Fitting a nanobody to a bacterial lyase-family enzyme

The chemical problem at this site is a mixed surface. Aromatic and aliphatic side chains on strands lie beside an aspartate and flexible-looking polar loops, so a binder must cover greasy patches without stranding groups that need hydrogen bonds. The target is a bacterial enzyme of the catechol 2,3-dioxygenase-like lactoylglutathione lyase family.

Target sequence: MPLDHIVTFLLTQNPDAATRFYRDMLGFTFVRDDGFALVFDLHGTPLRIGKVPSHTPAQNTVLGWEVSDMKAVVAELSAKGVAFERYPNMGQDEQGICTFPTGDKVAWFKDPDGNVLSLSQHAAV

Starting nanobody: QVQLQESGGGLVQAGGSLRLSCAASGSSVSLSFMTWYRQAPGKQREWVATMNFGGRIAYASSVEGRFTLSRDNAKNTVYLQMNSLKPEDTAVYYCNLFTEPQQYWGQGTQVTVSS

Modelled complex:
């Protein structure tokens, strides 16, 4: 199948806040504003954040990253002002990290538009 | 909307076996963490077993070696095979589907183990 490269998509109703979040807080490279979308480079994967007049975010995770050291990444993002989400009956620690009995770890946060983002650390990796 | 339907509960004598099923709709079990919990009358809900989306399984020590969690992706269903049942296993068994960050619960199925 000639589906050569993935492109990721989100929406924003506040492009300036989205730019500060993805560029300055998360540290991704801002590539351009092409009039329709903010374009970021996520370490070789493009992210297009479409500019819209209003956006109602999904309640599920829409973009996530696998990390090798969950505690370190959560600590760094928290120090930058990211507030990690808390959900009932998830067994999250004080940092908001959920550790499943399998050893898998997950943590959630939101961008300024309320898009749900996640970090995952697999036990076997 | 995600829905879970548990089945397979019932009355069984000690030493017997039951197989519980949890059929999911509106989400895929193969992309989810699937967990069984149980709750006896007047007690806190107790974790029983979890399967991650990659198929890795963990069991509570009280059931390890007796219970087996499995899934059938084509039927979008997980199973809890319960062998060597004891009266202490008497509880309502609940299926939980976790698909980031949402949790979904079934209504439960009663398991009663008579001595």

Numbering runs sequentially along each chain, without an antibody scheme. Every structure here, and every gain, loss or tie, is a computational estimate rather than a measurement. Each candidate makes one substitution in the baseline, the best design so far, and is compared with it.

Problem. Binder Q102, in CDR3, hydrogen-bonds to the backbone of target Q59. Should I expect Q102→L to leave binding intact, or change it?

Solution. Leave it intact, by prediction. Leucine cannot make that bond but rests against target Q59 and N60, while binder N52 loses its close contact with target D104. The new packing may offset the losses. The baseline stays.

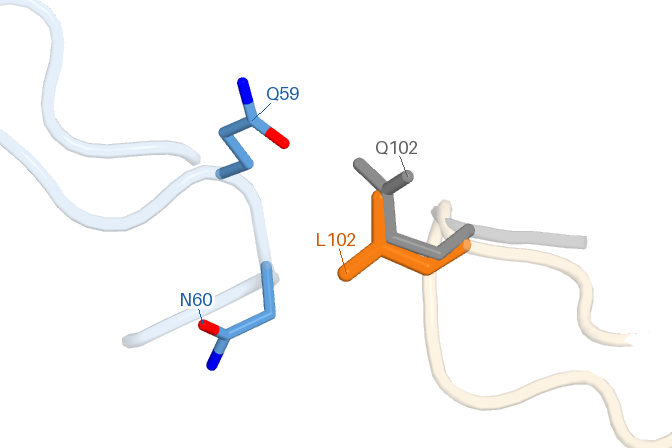
Q102→L beside target Q59 and N60, with the old side chain gray, the new one orange and target residues blue. In every panel, a dashed line is a polar contact in that particular model; a bond that most other predictions lack is treated as absent in the text.

Problem. Binder F33, in CDR1, lies against target strand residues F100 and D104. Does F33→I leave binding intact?

Solution. Yes, predicted binding is essentially untouched. Isoleucine keeps target F100 but not D104. Elsewhere, binder E100 gains a hydrogen bond to target W108, while binder R56 and Q102 lose theirs. A nonpolar side chain reaching target F100 seems sufficient. F33 is retained.

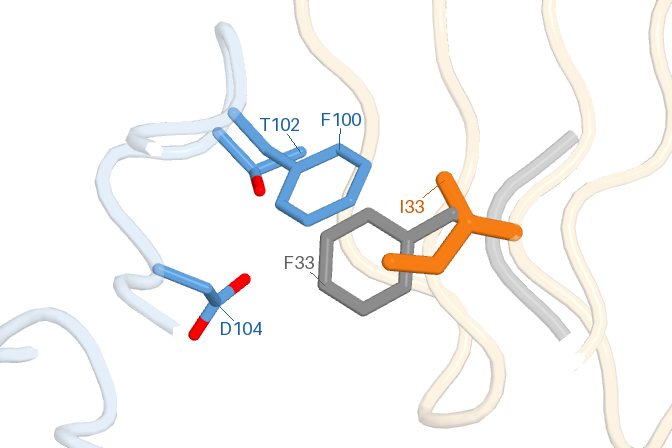
F33→I with target F100, T102 and D104.

Problem. F33→S replaces the same ring over target F100 and D104 with a small polar group. What does it do to the strength of the complex?

Solution. It is predicted to weaken it. No reliable binding arrangement emerges, so there are no new contacts to read. Serine probably lacks the nonpolar bulk to cover target F100, and it is not kept.

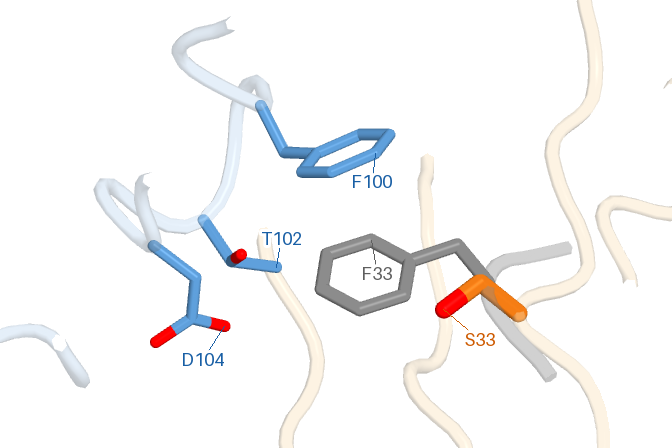
F33→S with target F100, T102 and D104.

Problem. Binder N52, in CDR2, touches target T102 and D104 and hydrogen-bonds to the latter. Should I expect N52→L to preserve binding, or change it?

Solution. Change it, for the worse, in the model, which cannot place the binder with confidence. Leucine is close to asparagine in size but offers the carboxylate no hydrogen bond, a likely cause. N52 stays.

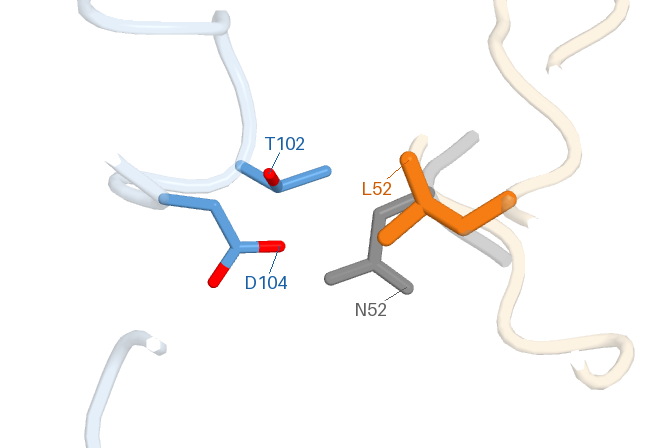
N52→L with target T102 and D104.

Problem. Binder T50, in CDR2, sits against target loop residue T102. Does T50→I leave binding intact?

Solution. Yes, the computed result is about the same. Isoleucine meets target F100 and P101 instead. Both side chains branch at the beta carbon, and the threonine hydroxyl appears dispensable. The baseline is unchanged.

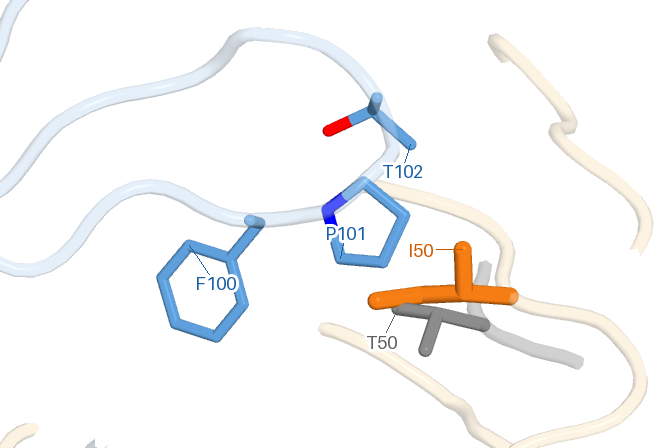
T50→I with target F100, P101 and T102.

Problem. Binder F98, in CDR3, contacts a hydrophobic cluster of target M90, F100 and W108. What does F98→L do to the strength of the complex?

Solution. The prediction is that it strengthens it. Leucine keeps target M90 and F100 but leaves W108, and binder E100 loses its hydrogen bond to target S118. These losses do not explain a gain; perhaps a smaller aliphatic group fits more comfortably. F98→L enters the baseline.

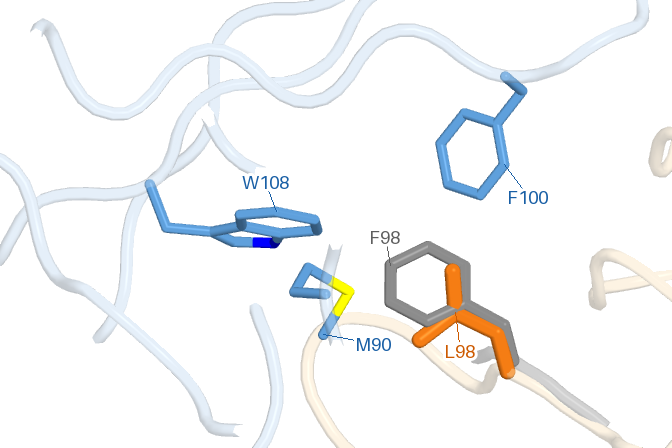
F98→L with target M90, F100 and W108.

Problem. With L98 in place, binder F33 still covers target F100 and D104. Should I expect F33→S to leave binding intact in this setting, or change it?

Solution. Change it, much for the worse, according to the model. Again no dependable placement is found. L98 also touches target F100, but apparently cannot make up for the missing bulk. F33 remains.

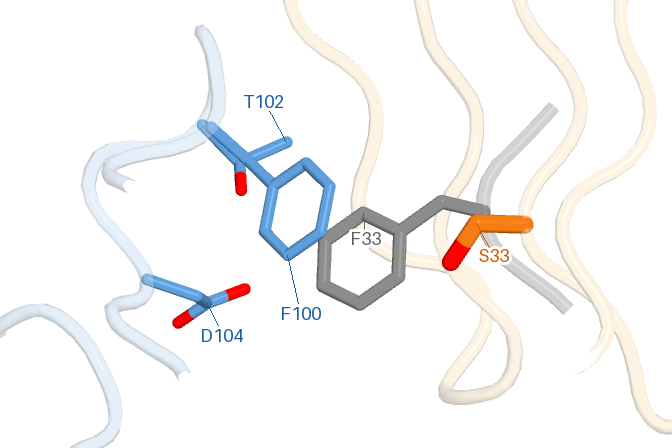
F33→S in the L98 design, with target F100, T102 and D104.

Problem. In this baseline, binder T50 touches both target P101 and T102. Does T50→S leave binding intact?

Solution. No, it impairs predicted binding. Serine only grazes those residues. Binder F33 and N52 pick up target T102, but F33 loses target D104, and binder F53 and R56 lose target H122 and A123. Since isoleucine is tolerated, the missing methyl group probably matters as filler. T50 stays.

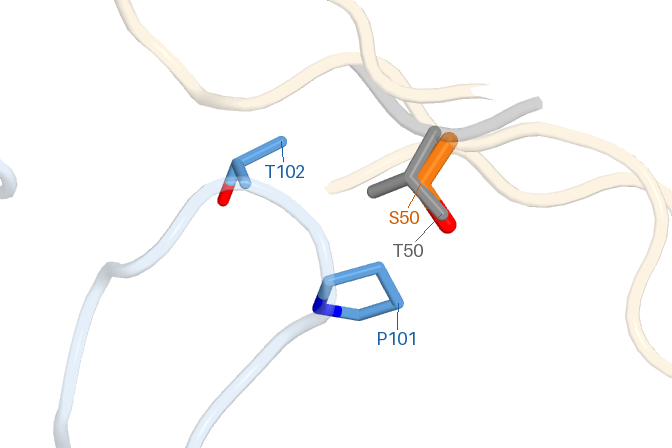
T50→S with target P101 and T102.

Problem. The binder's own P101, in CDR3, nestles among target N60, Y87, W108 and V116. What does P101→Y do to the strength of the complex?

Solution. It weakens it greatly in the prediction, leaving no trustworthy arrangement. Tyrosine may be too large for this hollow, and it also removes proline's restraint on the loop backbone. The proline is kept.

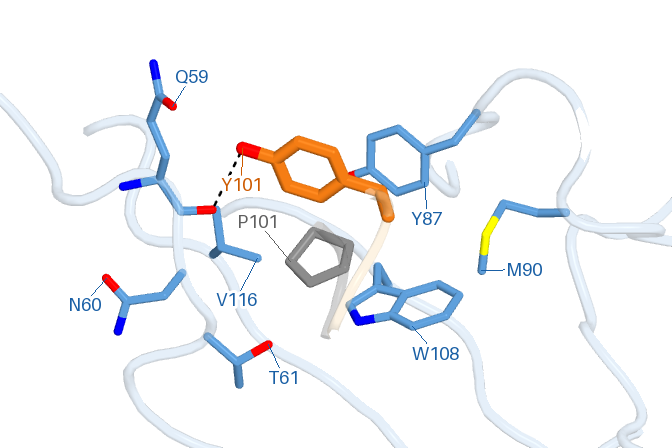
Binder P101→Y amid target Q59, N60, T61, Y87, M90, W108 and V116.

Problem. Binder L98 lies against target M90 and F100. Should I expect L98→V to leave binding intact, or change it?

Solution. It is expected to remain intact. Valine reaches the same residues, suggesting that a modest aliphatic group is all this spot needs. With no clear gain, L98 stays.

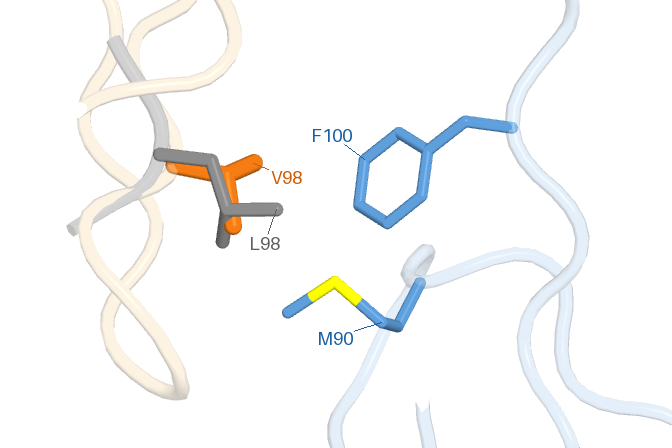
L98→V with target M90 and F100.

Problem. Binder E100, in CDR3, hydrogen-bonds through its backbone to target T61 and leans on target V106 and W108. Does E100→Y leave binding intact?

Solution. No, modelled binding suffers. Tyrosine keeps the backbone-to-backbone bond and touches both hydrophobic residues, but another backbone bond to target T61 disappears. The bulky ring may disturb how the loop sits. It is not adopted.

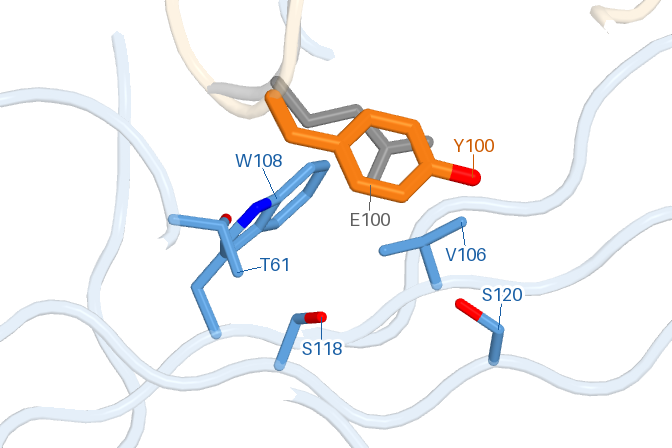
E100→Y with target T61, V106, W108, S118 and S120.

Problem. E100→G removes the binder side chain that lies against target V106 and W108, next to the backbone link with target T61. What does it do to the strength of the complex?

Solution. It strengthens the predicted complex. Glycine gives up the side-chain contacts but keeps all the backbone bonding to target T61. Binder Q102 settles against target Q59, while binder Q103 loses its hydrogen bond to the backbone of target N89. Taken with tyrosine, this suggests that backbone fit matters more here than bulk; removing a charge from hydrophobic surroundings may also help. E100→G joins L98 in the baseline.

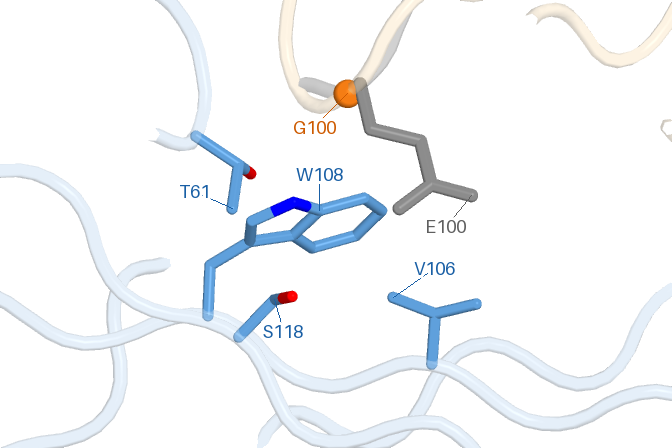
E100→G with target T61, V106, W108 and S118.

Problem. Binder T50 now rests on target T102. Should I expect T50→K to leave binding intact, or change it?

Solution. Expect a large change for the worse. Lysine keeps target T102 and forms a salt bridge with target D104, but the binder shifts. Binder N52 abandons D104 and hydrogen-bonds to target H122, while framework W47 moves from target P101 to T102 and framework Y37 takes up P101. The long charged chain apparently costs more in overall fit than its salt bridge repays. T50 is retained.

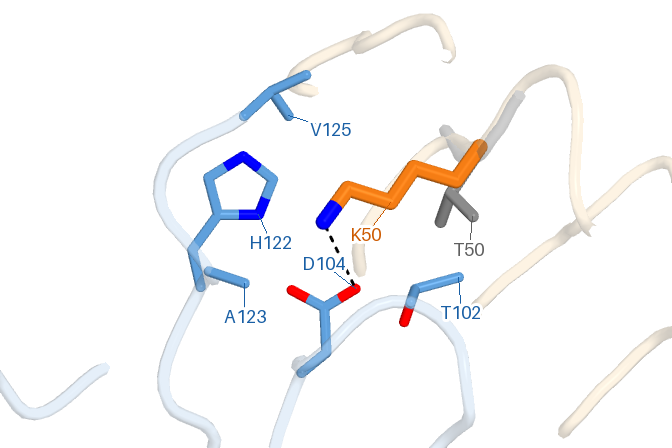
T50→K with target T102, D104, H122, A123 and V125, the old binder laid onto the new pose.

Problem. Binder A58, in CDR2, sits against target P101 and T102. Does A58→I leave binding intact?

Solution. No, predicted binding is severely impaired, and the binder finds no convincing position. The target loop probably approaches too closely to admit a branched side chain. A58 stays.

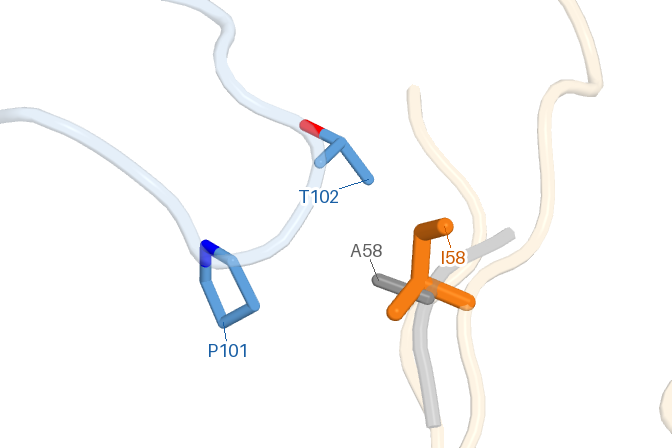
A58→I with target P101 and T102.

Problem. A58→N offers target P101 and T102 an amide in place of the binder's methyl group. What does it do to the strength of the complex?

Solution. It sharply weakens the computed complex, again without a credible placement. With polar and nonpolar replacements both failing, size is the likeliest shared cause. Alanine remains.

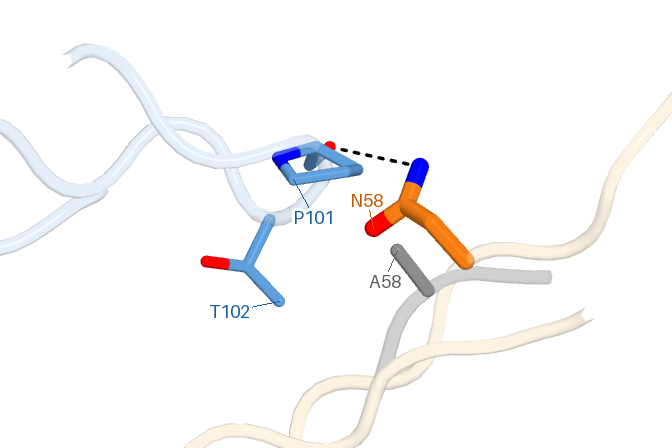
A58→N with target P101 and T102.

Problem. Binder S30, in CDR1, has no consistent contact with the target. Should I expect S30→G to leave binding intact, or change it?

Solution. Leave it intact, the model says. Glycine is likewise out of contact, which probably explains the tie, although binder R56 gains a contact with target T102 and binder N52 loses one with target D104. The baseline stands.

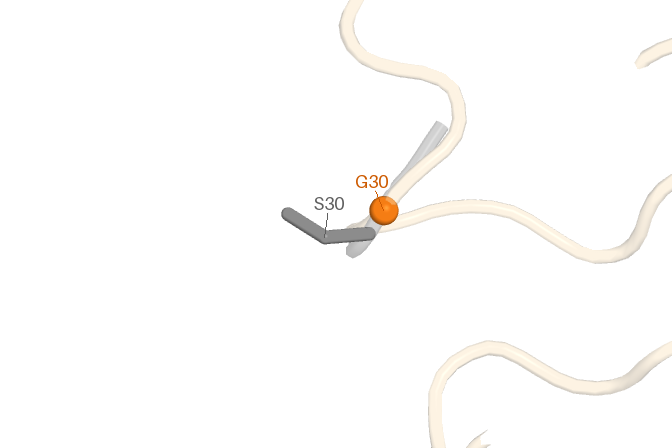
S30→G, with no target residue close enough to be drawn.

Problem. Binder R56, in CDR2, hydrogen-bonds to the backbone of target T102 and touches target A123. Does R56→Y leave binding intact?

Solution. No, it is predicted to impair binding. Tyrosine lies against target T102 but loses both the bond and A123. Arginine's long, flexible donor seems better suited to reaching a backbone carbonyl. R56 is kept.

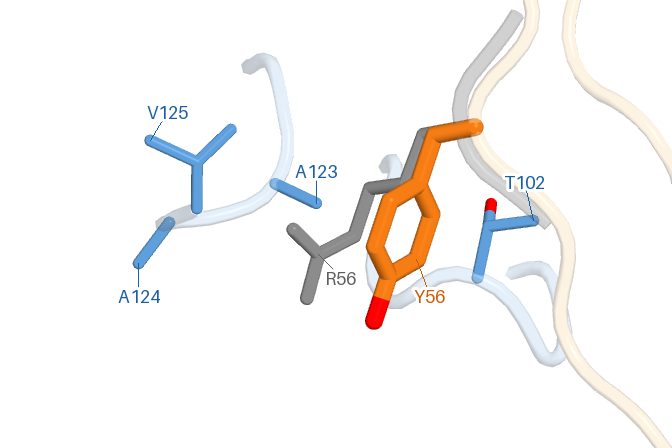
R56→Y with target T102, A123, A124 and V125.

Problem. Binder F53, in CDR2, rests against target H122. What does F53→P do to the strength of the complex?

Solution. It strengthens it, by prediction. Proline makes no lasting target contact. Binder Q103 regains its hydrogen bond to the backbone of target N89, and binder N52 loses its close packing with target D104. The contacts do not clearly explain the gain, though proline may stiffen CDR2 in a useful shape. F53→P enters the baseline.

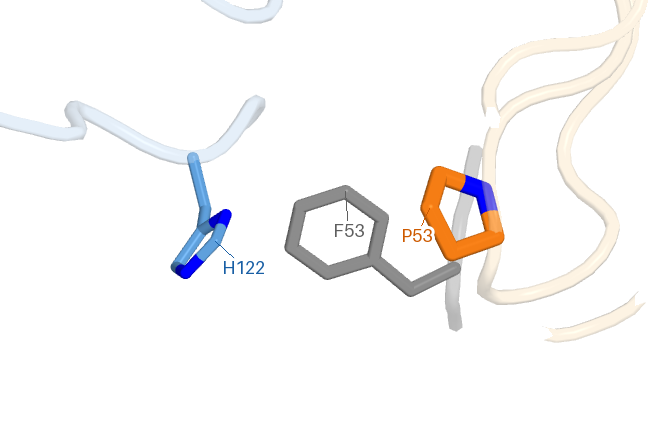
F53→P with target H122.

Problem. Binder F33 continues to touch target F100 and D104. Should I expect F33→Y to leave binding intact, or change it?

Solution. Predicted binding stays about level. Tyrosine keeps both contacts and adds a hydrogen bond to target D104, while binder R56 gains contact with target T102. The new bond may only repay the cost of taking its partners out of water. F33 stays.

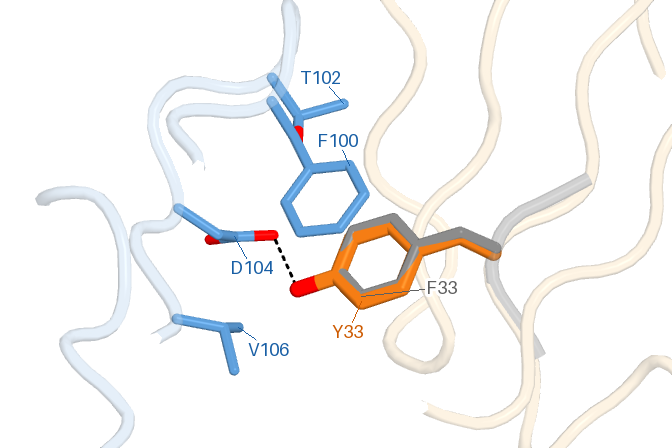
F33→Y with target F100, T102, D104 and V106.

The best design overall carries F53→P/F98→L/E100→G. Its predicted binding is far better than that of the start, and its modelled interface is moderately confident.

Final nanobody: QVQLQESGGGLVQAGGSLRLSCAASGSSVSLSFMTWYRQAPGKQREWVATMNPGGRIAYASSVEGRFTLSRDNAKNTVYLQMNSLKPEDTAVYYCNLLTGPQQYWGQGTQVTVSS

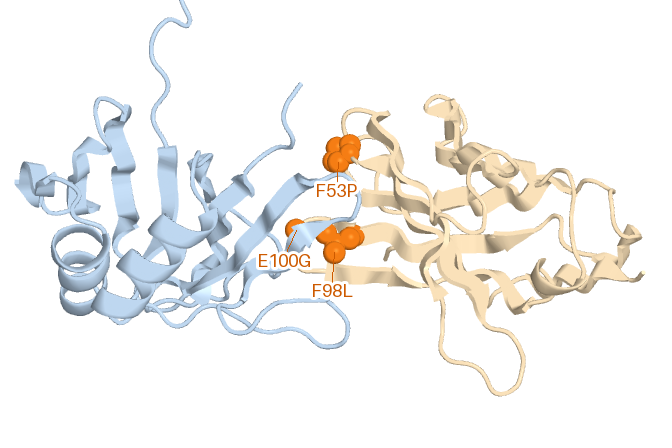
The final complex, with the target pale blue, the binder pale orange and the side chains that differ from the start as orange spheres.

For this target, the predictions favor nonpolar cover of target F100 and M90: phenylalanine, tyrosine or isoleucine at binder position 33, and leucine or valine at 98. They favor keeping the binder's P101 in the hollow by target Y87, W108 and V116. Target P101 and T102 call for a close fit, with threonine or isoleucine at binder 50, alanine at 58 and framework W47 alongside.

The favored polar anchors are binder N52 to target D104 and binder R56 to the backbone of target T102. Binder Q102 and Q103 bond to the backbone of target Q59 and N89, though leucine is tolerated at 102. Glycine at binder 100 and proline at 53 are preferred, probably for loop shape.

The predictions argue against serine at binder 33 or 50, leucine at 52, tyrosine at 56, 100 or 101, larger side chains at 58, and a lysine at 50 whose salt bridge comes with a displaced binder.